Engineer: The target is an acetyltransferase from Gammaproteobacteria: MVRAVEIKEALVTYQAIHHPMEKMFTVVLDQGHEAKVTYSQQGMVLHLDYSEVPEALRGKGYGGTMMEAVLHAIEQEGFKVVPECSYIKHYMDTHKDWAHLRAS

The starting design is an 88-residue minibinder: QLPITIRLNKFLDGTFSARMLVELKRPRIFSLNYEDGKIVRVRVSRDINGEIIMIPVDKEEYEKLSPEEKEFIELLKEALLDFVRRNQ

Structure prediction before any mutation:
Amino acid sequence: MVRAVEIKEALVTYQAIHHPMEKMFTVVLDQGHEAKVTYSQQGMVLHLDYSEVPEALRGKGYGGTMMEAVLHAIEQEGFKVVPECSYIKHYMDTHKDWAHLRAS
Amino acid sequence: QLPITIRLNKFLDGTFSARMLVELKRPRIFSLNYEDGKIVRVRVSRDINGEIIMIPVDKEEYEKLSPEEKEFIELLKEALLDFVRRNQ
Repeated sequence: MVRAVEIKEALVTYQAIHHPMEKMFTVVLDQGHEAKVTYSQQGMVLHLDYSEVPEALRGKGYGGTMMEAVLHAIEQEGFKVVPECSYIKHYMDTHKDWAHLRAS
Repeated sequence: QLPITIRLNKFLDGTFSARMLVELKRPRIFSLNYEDGKIVRVRVSRDINGEIIMIPVDKEEYEKLSPEEKEFIELLKEALLDFVRRNQ
């Protein structure tokens, strides 16, 4: 059996902060900018319904940065996800190593 | 054979993660988390609803894995521990 292996390493220097009362996660990015992901909650399932990267940082890969930090935090807290936001749905569809977090 | 991508992350909270998707007859997702000097979570997803979680690594749960799944867990563990050693 021939198996080609690619190794992709990252030092993730951004952290998602969970704000349960506001039902959102925020990620402080560069130069004081902040990304956010909002949700509605049904038990242990978070319906991720909105995401935002500040306009000044769009097109520079910060959407992926936001998603990796937020999905890590969600996993650490033991939740499952329904991606209702189109960006998040697309991200999880194209990054199937996060598929274990999907509720459906 | 399809290539396997192993993703290794070190996060600001001091945890490390390893994840990989293996596309056999059906997709399998393997993931490990490392914190406080040990692997604290081992996960194998056999389909969208099939998940094995071992926290800490439990002999009984490990024995439920197929030989092929065990082989991939060991591959991922080796990659993760090497990454941890290089980035402590």

How does it sit?

Analyst: Its first strand runs alongside target residues 4 to 12, with binder I4, I6, L8 and K10 making backbone hydrogen bonds. Salt bridges surround this pairing, including binder R19 to target E68 and D97, binder E51 to target K80, and binder R86 to target E9. All structures and binding outcomes here are computational estimates, and none has been measured.

Engineer: What does the swap Q1->V do at the binder's N-terminus?

Analyst: Predicted affinity is far lower. The glutamine only grazes target M1 and V2, yet with valine the binder has no reliable placement. Such faint contacts don't explain the loss.

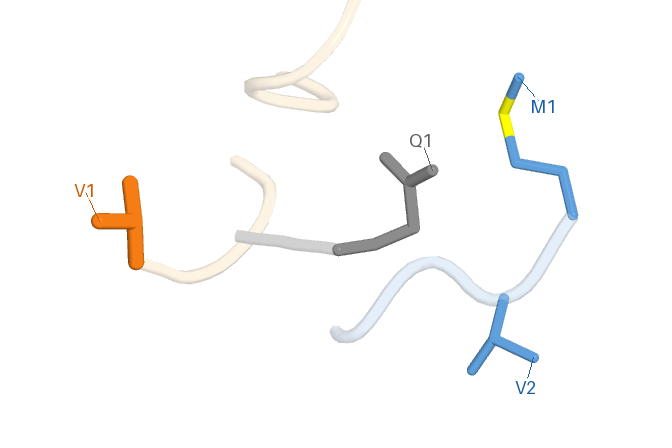
Binder Q1->V beside target M1 and V2, with the old side chain gray, the new one orange and target residues blue. Each close-up shows one of several predicted models, with close polar atoms joined by dashes; a bond that most other predictions lack is treated as absent in the text.

Engineer: And F83->L, in the binder's second helix?

Analyst: This candidate has much lower predicted affinity. Phenylalanine rests against target E9, while leucine leaves the binding arrangement uncertain. The flat ring may offer a fit that a smaller, branched side chain cannot.

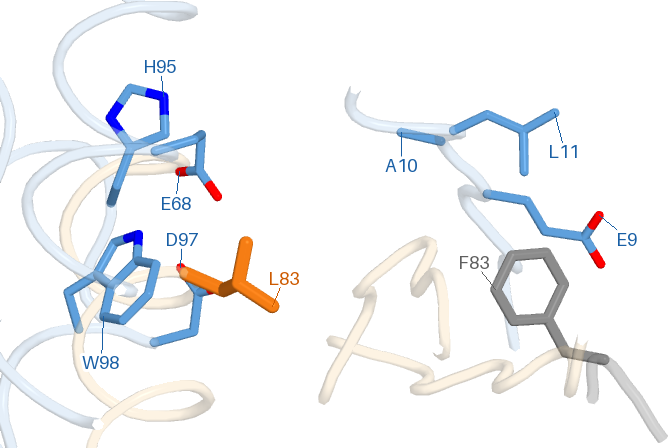
Binder F83->L with nearby target residues, including E9, A10 and L11.

Engineer: What about I6->F and L8->Y in the first strand, with E51->D in the sixth?

Analyst: Predicted affinity falls steeply, and no dependable complex emerges. Originally, binder I6 touches target V5, binder L8 touches target I7 and E9, and binder E51 pairs with target K80. Aromatics could crowd the paired strands, and aspartate has less reach, but these effects can't be separated.

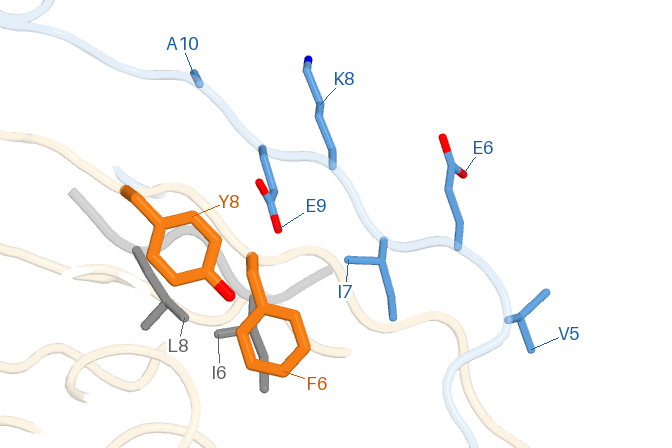
Binder I6->F and L8->Y along target V5 through A10.

Engineer: How does F83->W fare?

Analyst: It gives far lower predicted affinity. Phenylalanine's contact with target E9 gives way to an unresolved pose. Since both leucine and the larger tryptophan lose, this position probably depends on shape as well as hydrophobicity.

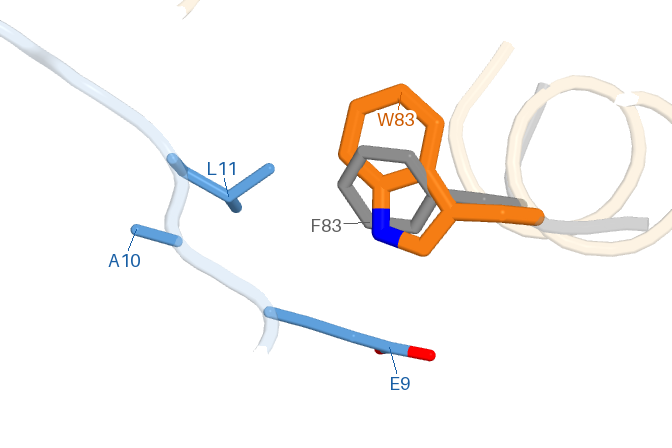
Binder F83->W near target E9, A10 and L11.

Engineer: Suppose a candidate combines I6->A, K10->E and L12->I.

Analyst: Predicted affinity drops sharply, with no trustworthy placement. The original residues, in the first strand and following loop, lie against target V5, L11 and the T13–Y14 pair, respectively. Alanine removes nonpolar surface, glutamate reverses a charge and isoleucine branches nearer the backbone; any could disturb the pairing.

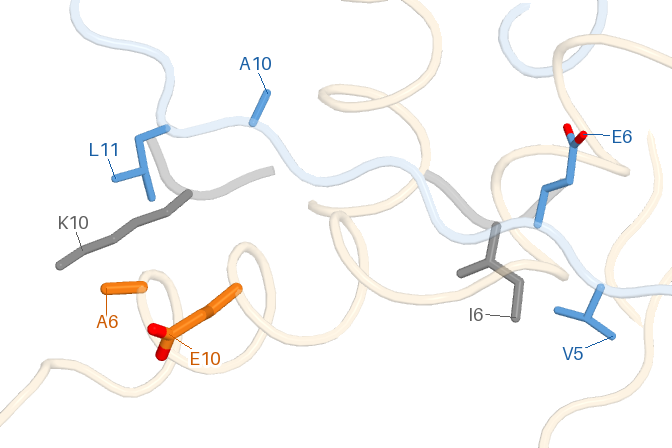
Binder I6->A and K10->E with target V5, E6, A10 and L11.

Engineer: What happens with R7->N, in the first strand?

Analyst: Much lower predicted affinity follows. Arginine sits near the like charge of target K8 but forms a salt bridge with target D97. Asparagine yields no settled pose, perhaps because losing reach and attraction outweighs relieving the repulsion.

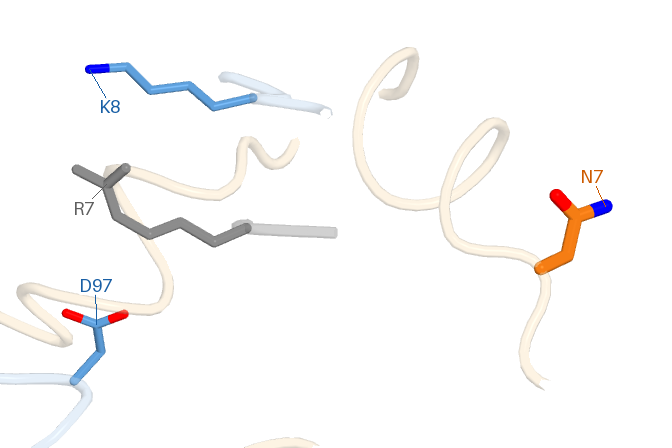
Binder R7->N with target K8 and D97.

Engineer: And I4->K, I29->D and F83->R together?

Analyst: Predicted affinity is far lower, and the binder's position is uncertain. Charges replace three nonpolar side chains: binder I4 against target R3, binder I29 against target D97 and A99, and binder F83 against target E9. The first two swaps could bring like charges together, though neither is isolated.

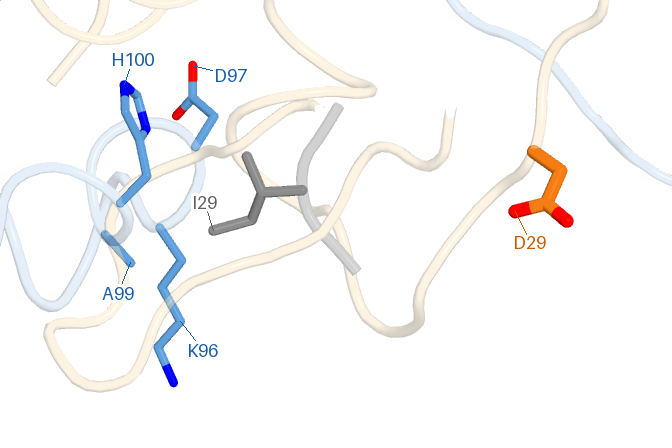
Binder I29->D near target K96, D97, A99 and H100.

Engineer: What does I48->V do in the fifth strand?

Analyst: Predicted affinity is higher, making this the best design so far. Neither isoleucine nor the smaller valine steadily contacts the target. Elsewhere, binder N87 gains contact with target L11, and binder I29 loses target A99. The benefit may be indirect; the contacts don't establish its cause.

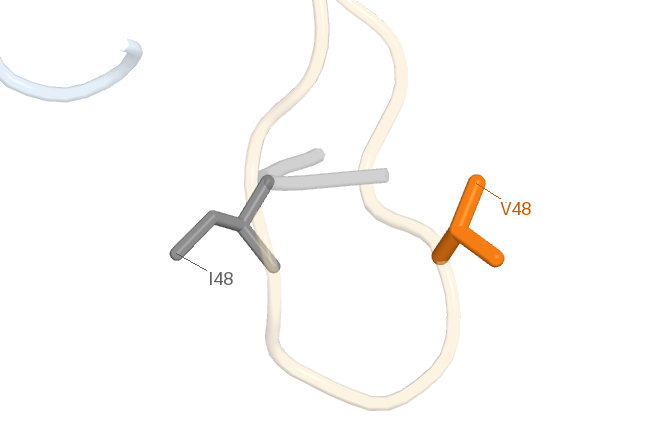
Binder I48->V, with no target residue close enough to show.

Engineer: With V48 kept, what about I29->Y in the third strand?

Analyst: It raises predicted affinity and is carried forward. Both side chains lie against target D97 and H100, and tyrosine's ring and hydroxyl may suit that polar patch better. The first strand adjusts too: binder N9 trades target V12 for a hydrogen bond to T13, and binder K10 gains a backbone bond to that same threonine. Binder I4 and T5 lose their links to target A4 and K8, respectively.

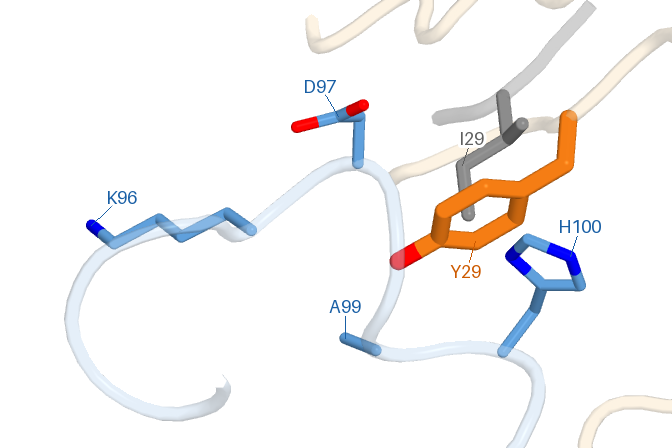
Binder I29->Y beside target K96, D97, A99 and H100.

Engineer: How about R7->Q, R19->Y and R41->T?

Analyst: Predicted affinity is far below that of the best design so far. Binder R7 and R19 both form salt bridges with target D97, while binder loop residue R41 hydrogen-bonds to target Q76. The candidate has no reliable pose. Removing three positive charges may cost too much attraction, but individual shares are unknown.

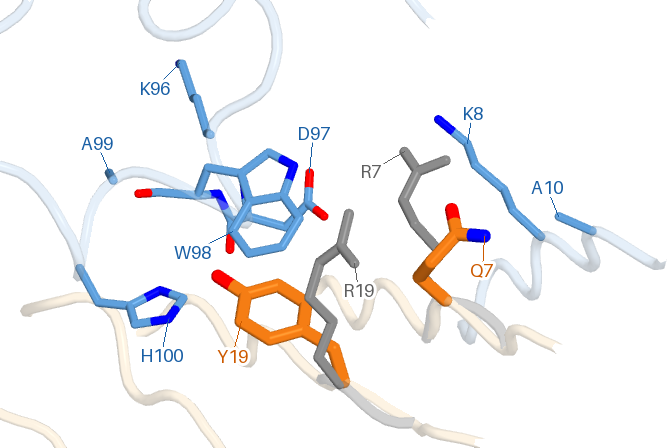
Binder R7->Q and R19->Y with target residues including K8, D97 and W98.

Engineer: What comes of R7->Y, S31->L and P67->E?

Analyst: Predicted affinity is far higher, and all three join the best design so far. Binder Y7 lies against target K8 and D97, giving up a salt bridge but also a like-charge pairing. In the third strand, binder L31 settles against target E75, which serine only brushed. Binder position 67, in the second helix, has no steady contact either way. Elsewhere, binder D13 gains a hydrogen bond to target Q15. Fuller packing and less repulsion are plausible reasons, though this candidate cannot assign credit.

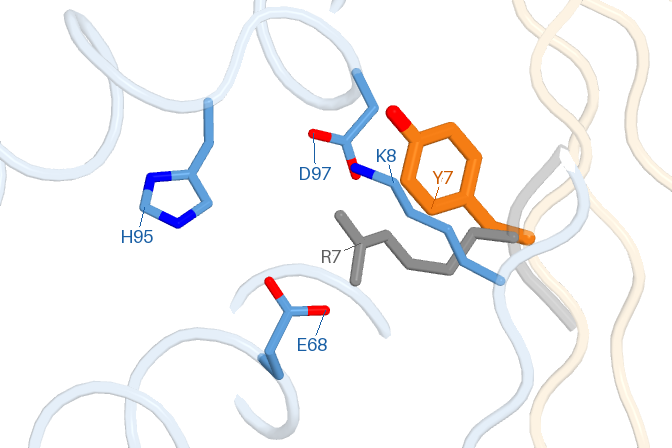
Binder R7->Y with target K8, E68, H95 and D97.

Engineer: From there, what do Y7->G, L8->M and F11->L do?

Analyst: They lower predicted affinity greatly, and the binder docks differently. Binder positions 7 and 8 lose all steady contact, including L8's backbone bonds to target K8 and A10. Binder position 11 leaves target T13, Q15 and H72 for I7. Losing two rings and adding flexible glycine may undermine the strand.

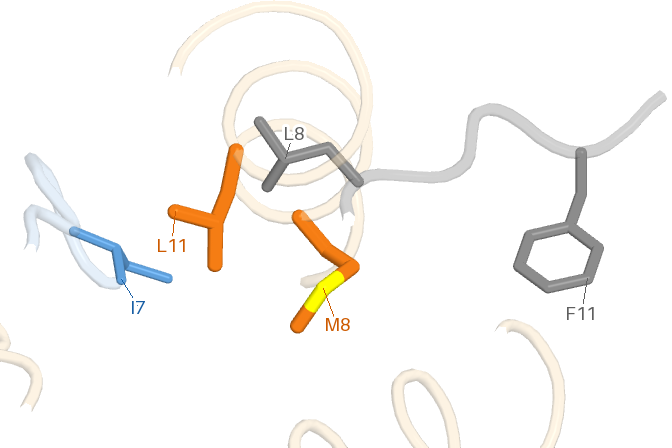
Binder F11->L and L8->M with target I7.

Engineer: And D13->S, in the loop after that strand?

Analyst: Predicted affinity is much lower. Aspartate makes backbone and side-chain hydrogen bonds with target Q15, whereas serine has no lasting contact and the pose changes. The carboxylate, a good partner for glutamine's amide, may secure this end of the pairing.

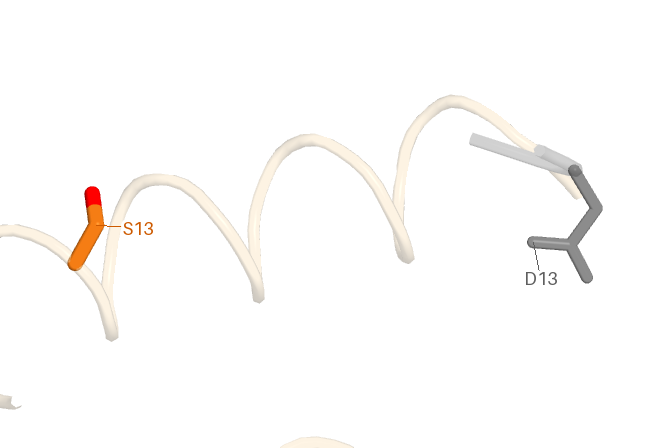
Binder D13->S, with no target residue near enough to draw.

Engineer: What about R43->Q, in the fifth strand?

Analyst: The result is a large drop in predicted affinity. In the best design so far, arginine only skims target E75 and Q76; glutamine has no steady contact. Binder N9 and K10 also slip from target T13 toward V12. Longer-range attraction to target E75 might matter, but the direct contacts explain little.

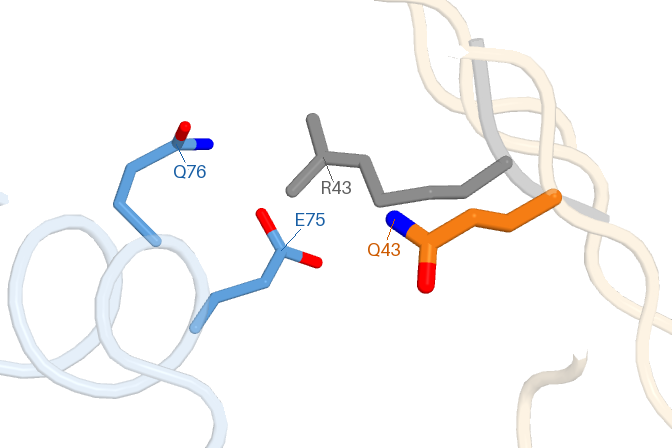
Binder R43->Q near target E75 and Q76.

Engineer: How does a candidate with Y7->F, K10->R and D13->N compare?

Analyst: Its predicted affinity is far lower. The binder relocates: its F7 and N13 hold no steady contacts, and its position 10 exchanges backbone bonds with target A10 and T13 for a glancing touch of R3 and A4. Each swap looks conservative, yet together they don't preserve the modelled interface.

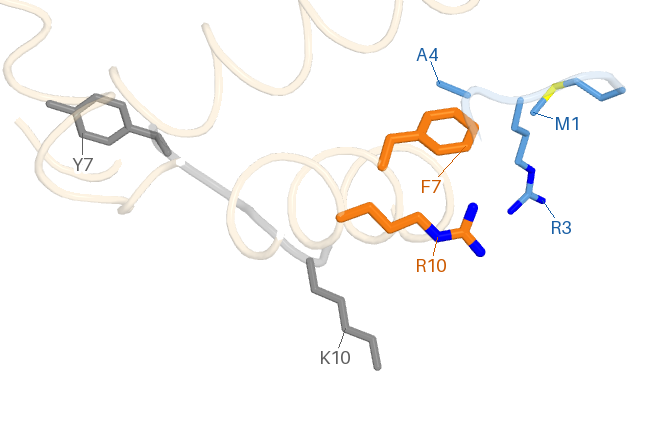
Binder K10->R and Y7->F with target M1, R3 and A4.

Engineer: And I6->T, N9->F and F11->S, all in the first strand?

Analyst: Predicted affinity falls a long way, with no clear placement. Before the swaps, binder I6 meets target V5, binder N9 hydrogen-bonds to target T13, and binder F11 covers target T13, Q15 and H72. Inverting the polar and nonpolar pattern probably mismatches these partners.

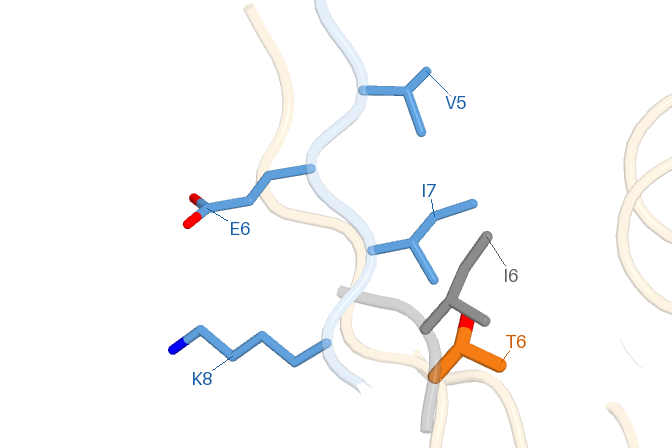
Binder I6->T beside target V5, E6, I7 and K8.

Engineer: What does M54->N do in the sixth strand?

Analyst: It leaves predicted affinity much lower. Methionine leans on target H100, while the shorter, polar asparagine scarcely reaches that residue or target K80. Binder N9 and K10 again shift from target T13 toward V12. A long, nonpolar side chain seems better suited to the histidine ring.

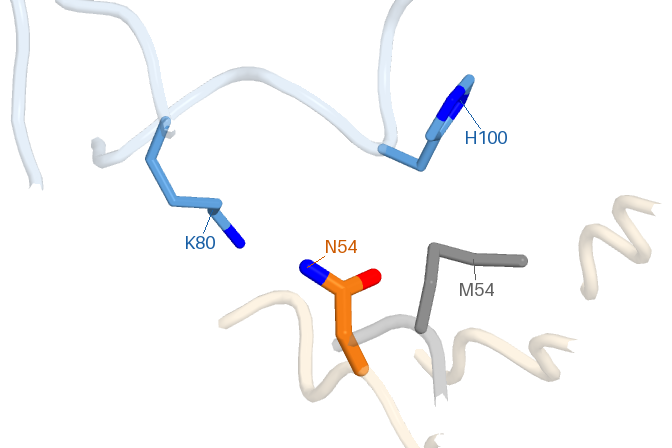
Binder M54->N with target K80 and H100.

Engineer: What about Y7->F by itself?

Analyst: Predicted affinity is far lower. Tyrosine contacts target K8 and D97, but phenylalanine just grazes target V5 in a different pose. Only the hydroxyl is removed, so a ring alone appears insufficient. Together with the asparagine result, this suggests the position needs both reach and a polar tip.

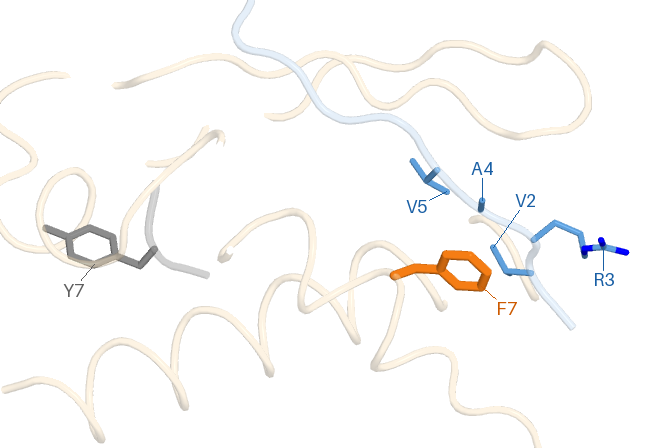
Binder Y7->F with target V2, R3, A4 and V5.

Engineer: And L31->S?

Analyst: Restoring serine sharply lowers predicted affinity. Leucine's contact with target E75 dwindles to a faint touch, and binder N9 and K10 move from target T13 toward V12. This isolates binder L31 as important in this design, perhaps because it covers the nonpolar stem of the glutamate.

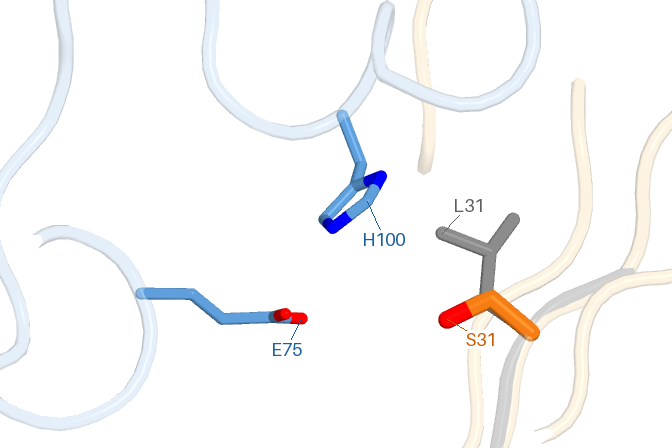
Binder L31->S near target E75 and H100.

Engineer: Which design is best overall?

Analyst: The one carrying I48->V, I29->Y, R7->Y, S31->L and P67->E, with a confidently modelled interface and far higher predicted affinity than the start. Its sequence is: QLPITIYLNKFLDGTFSARMLVELKRPRYFLLNYEDGKIVRVRVSRDVNGEIIMIPVDKEEYEKLSEEEKEFIELLKEALLDFVRRNQ

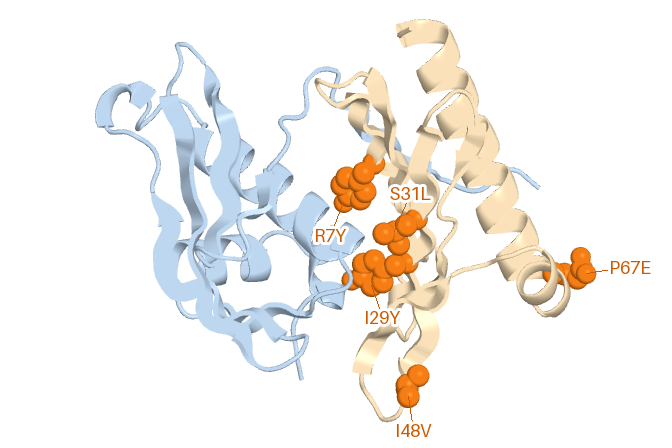
The whole final complex, with the target pale blue, the binder pale orange and side chains that differ from the start as orange spheres.

Engineer: So what does this target want from a binder?

Analyst: The predictions favor a strand whose backbone pairs along target E6 to T13. Binder I4, I6, L8 and F11 supply nonpolar surface, while binder N9 and D13 hydrogen-bond to target T13 and Q15. At binder position 7, they favor tyrosine, long and polar-tipped, against target K8 and D97.

Around that strand, they favor binder Y29 against target D97 and H100, binder L31 against target E75, binder M54 against target H100, and binder F83 against target E9 and L11. Binder V48 and R43 are preferred despite little direct contact. Binder R19, E23, E51, E71 and R86 form modelled salt bridges with target D97, K96, K80, R3 and E9, respectively, though no single swap tests them.

The predictions argue against resizing binder F83, shortening binder D13, putting small polar residues at binder positions 31 or 54, and removing the hydroxyl of binder Y7.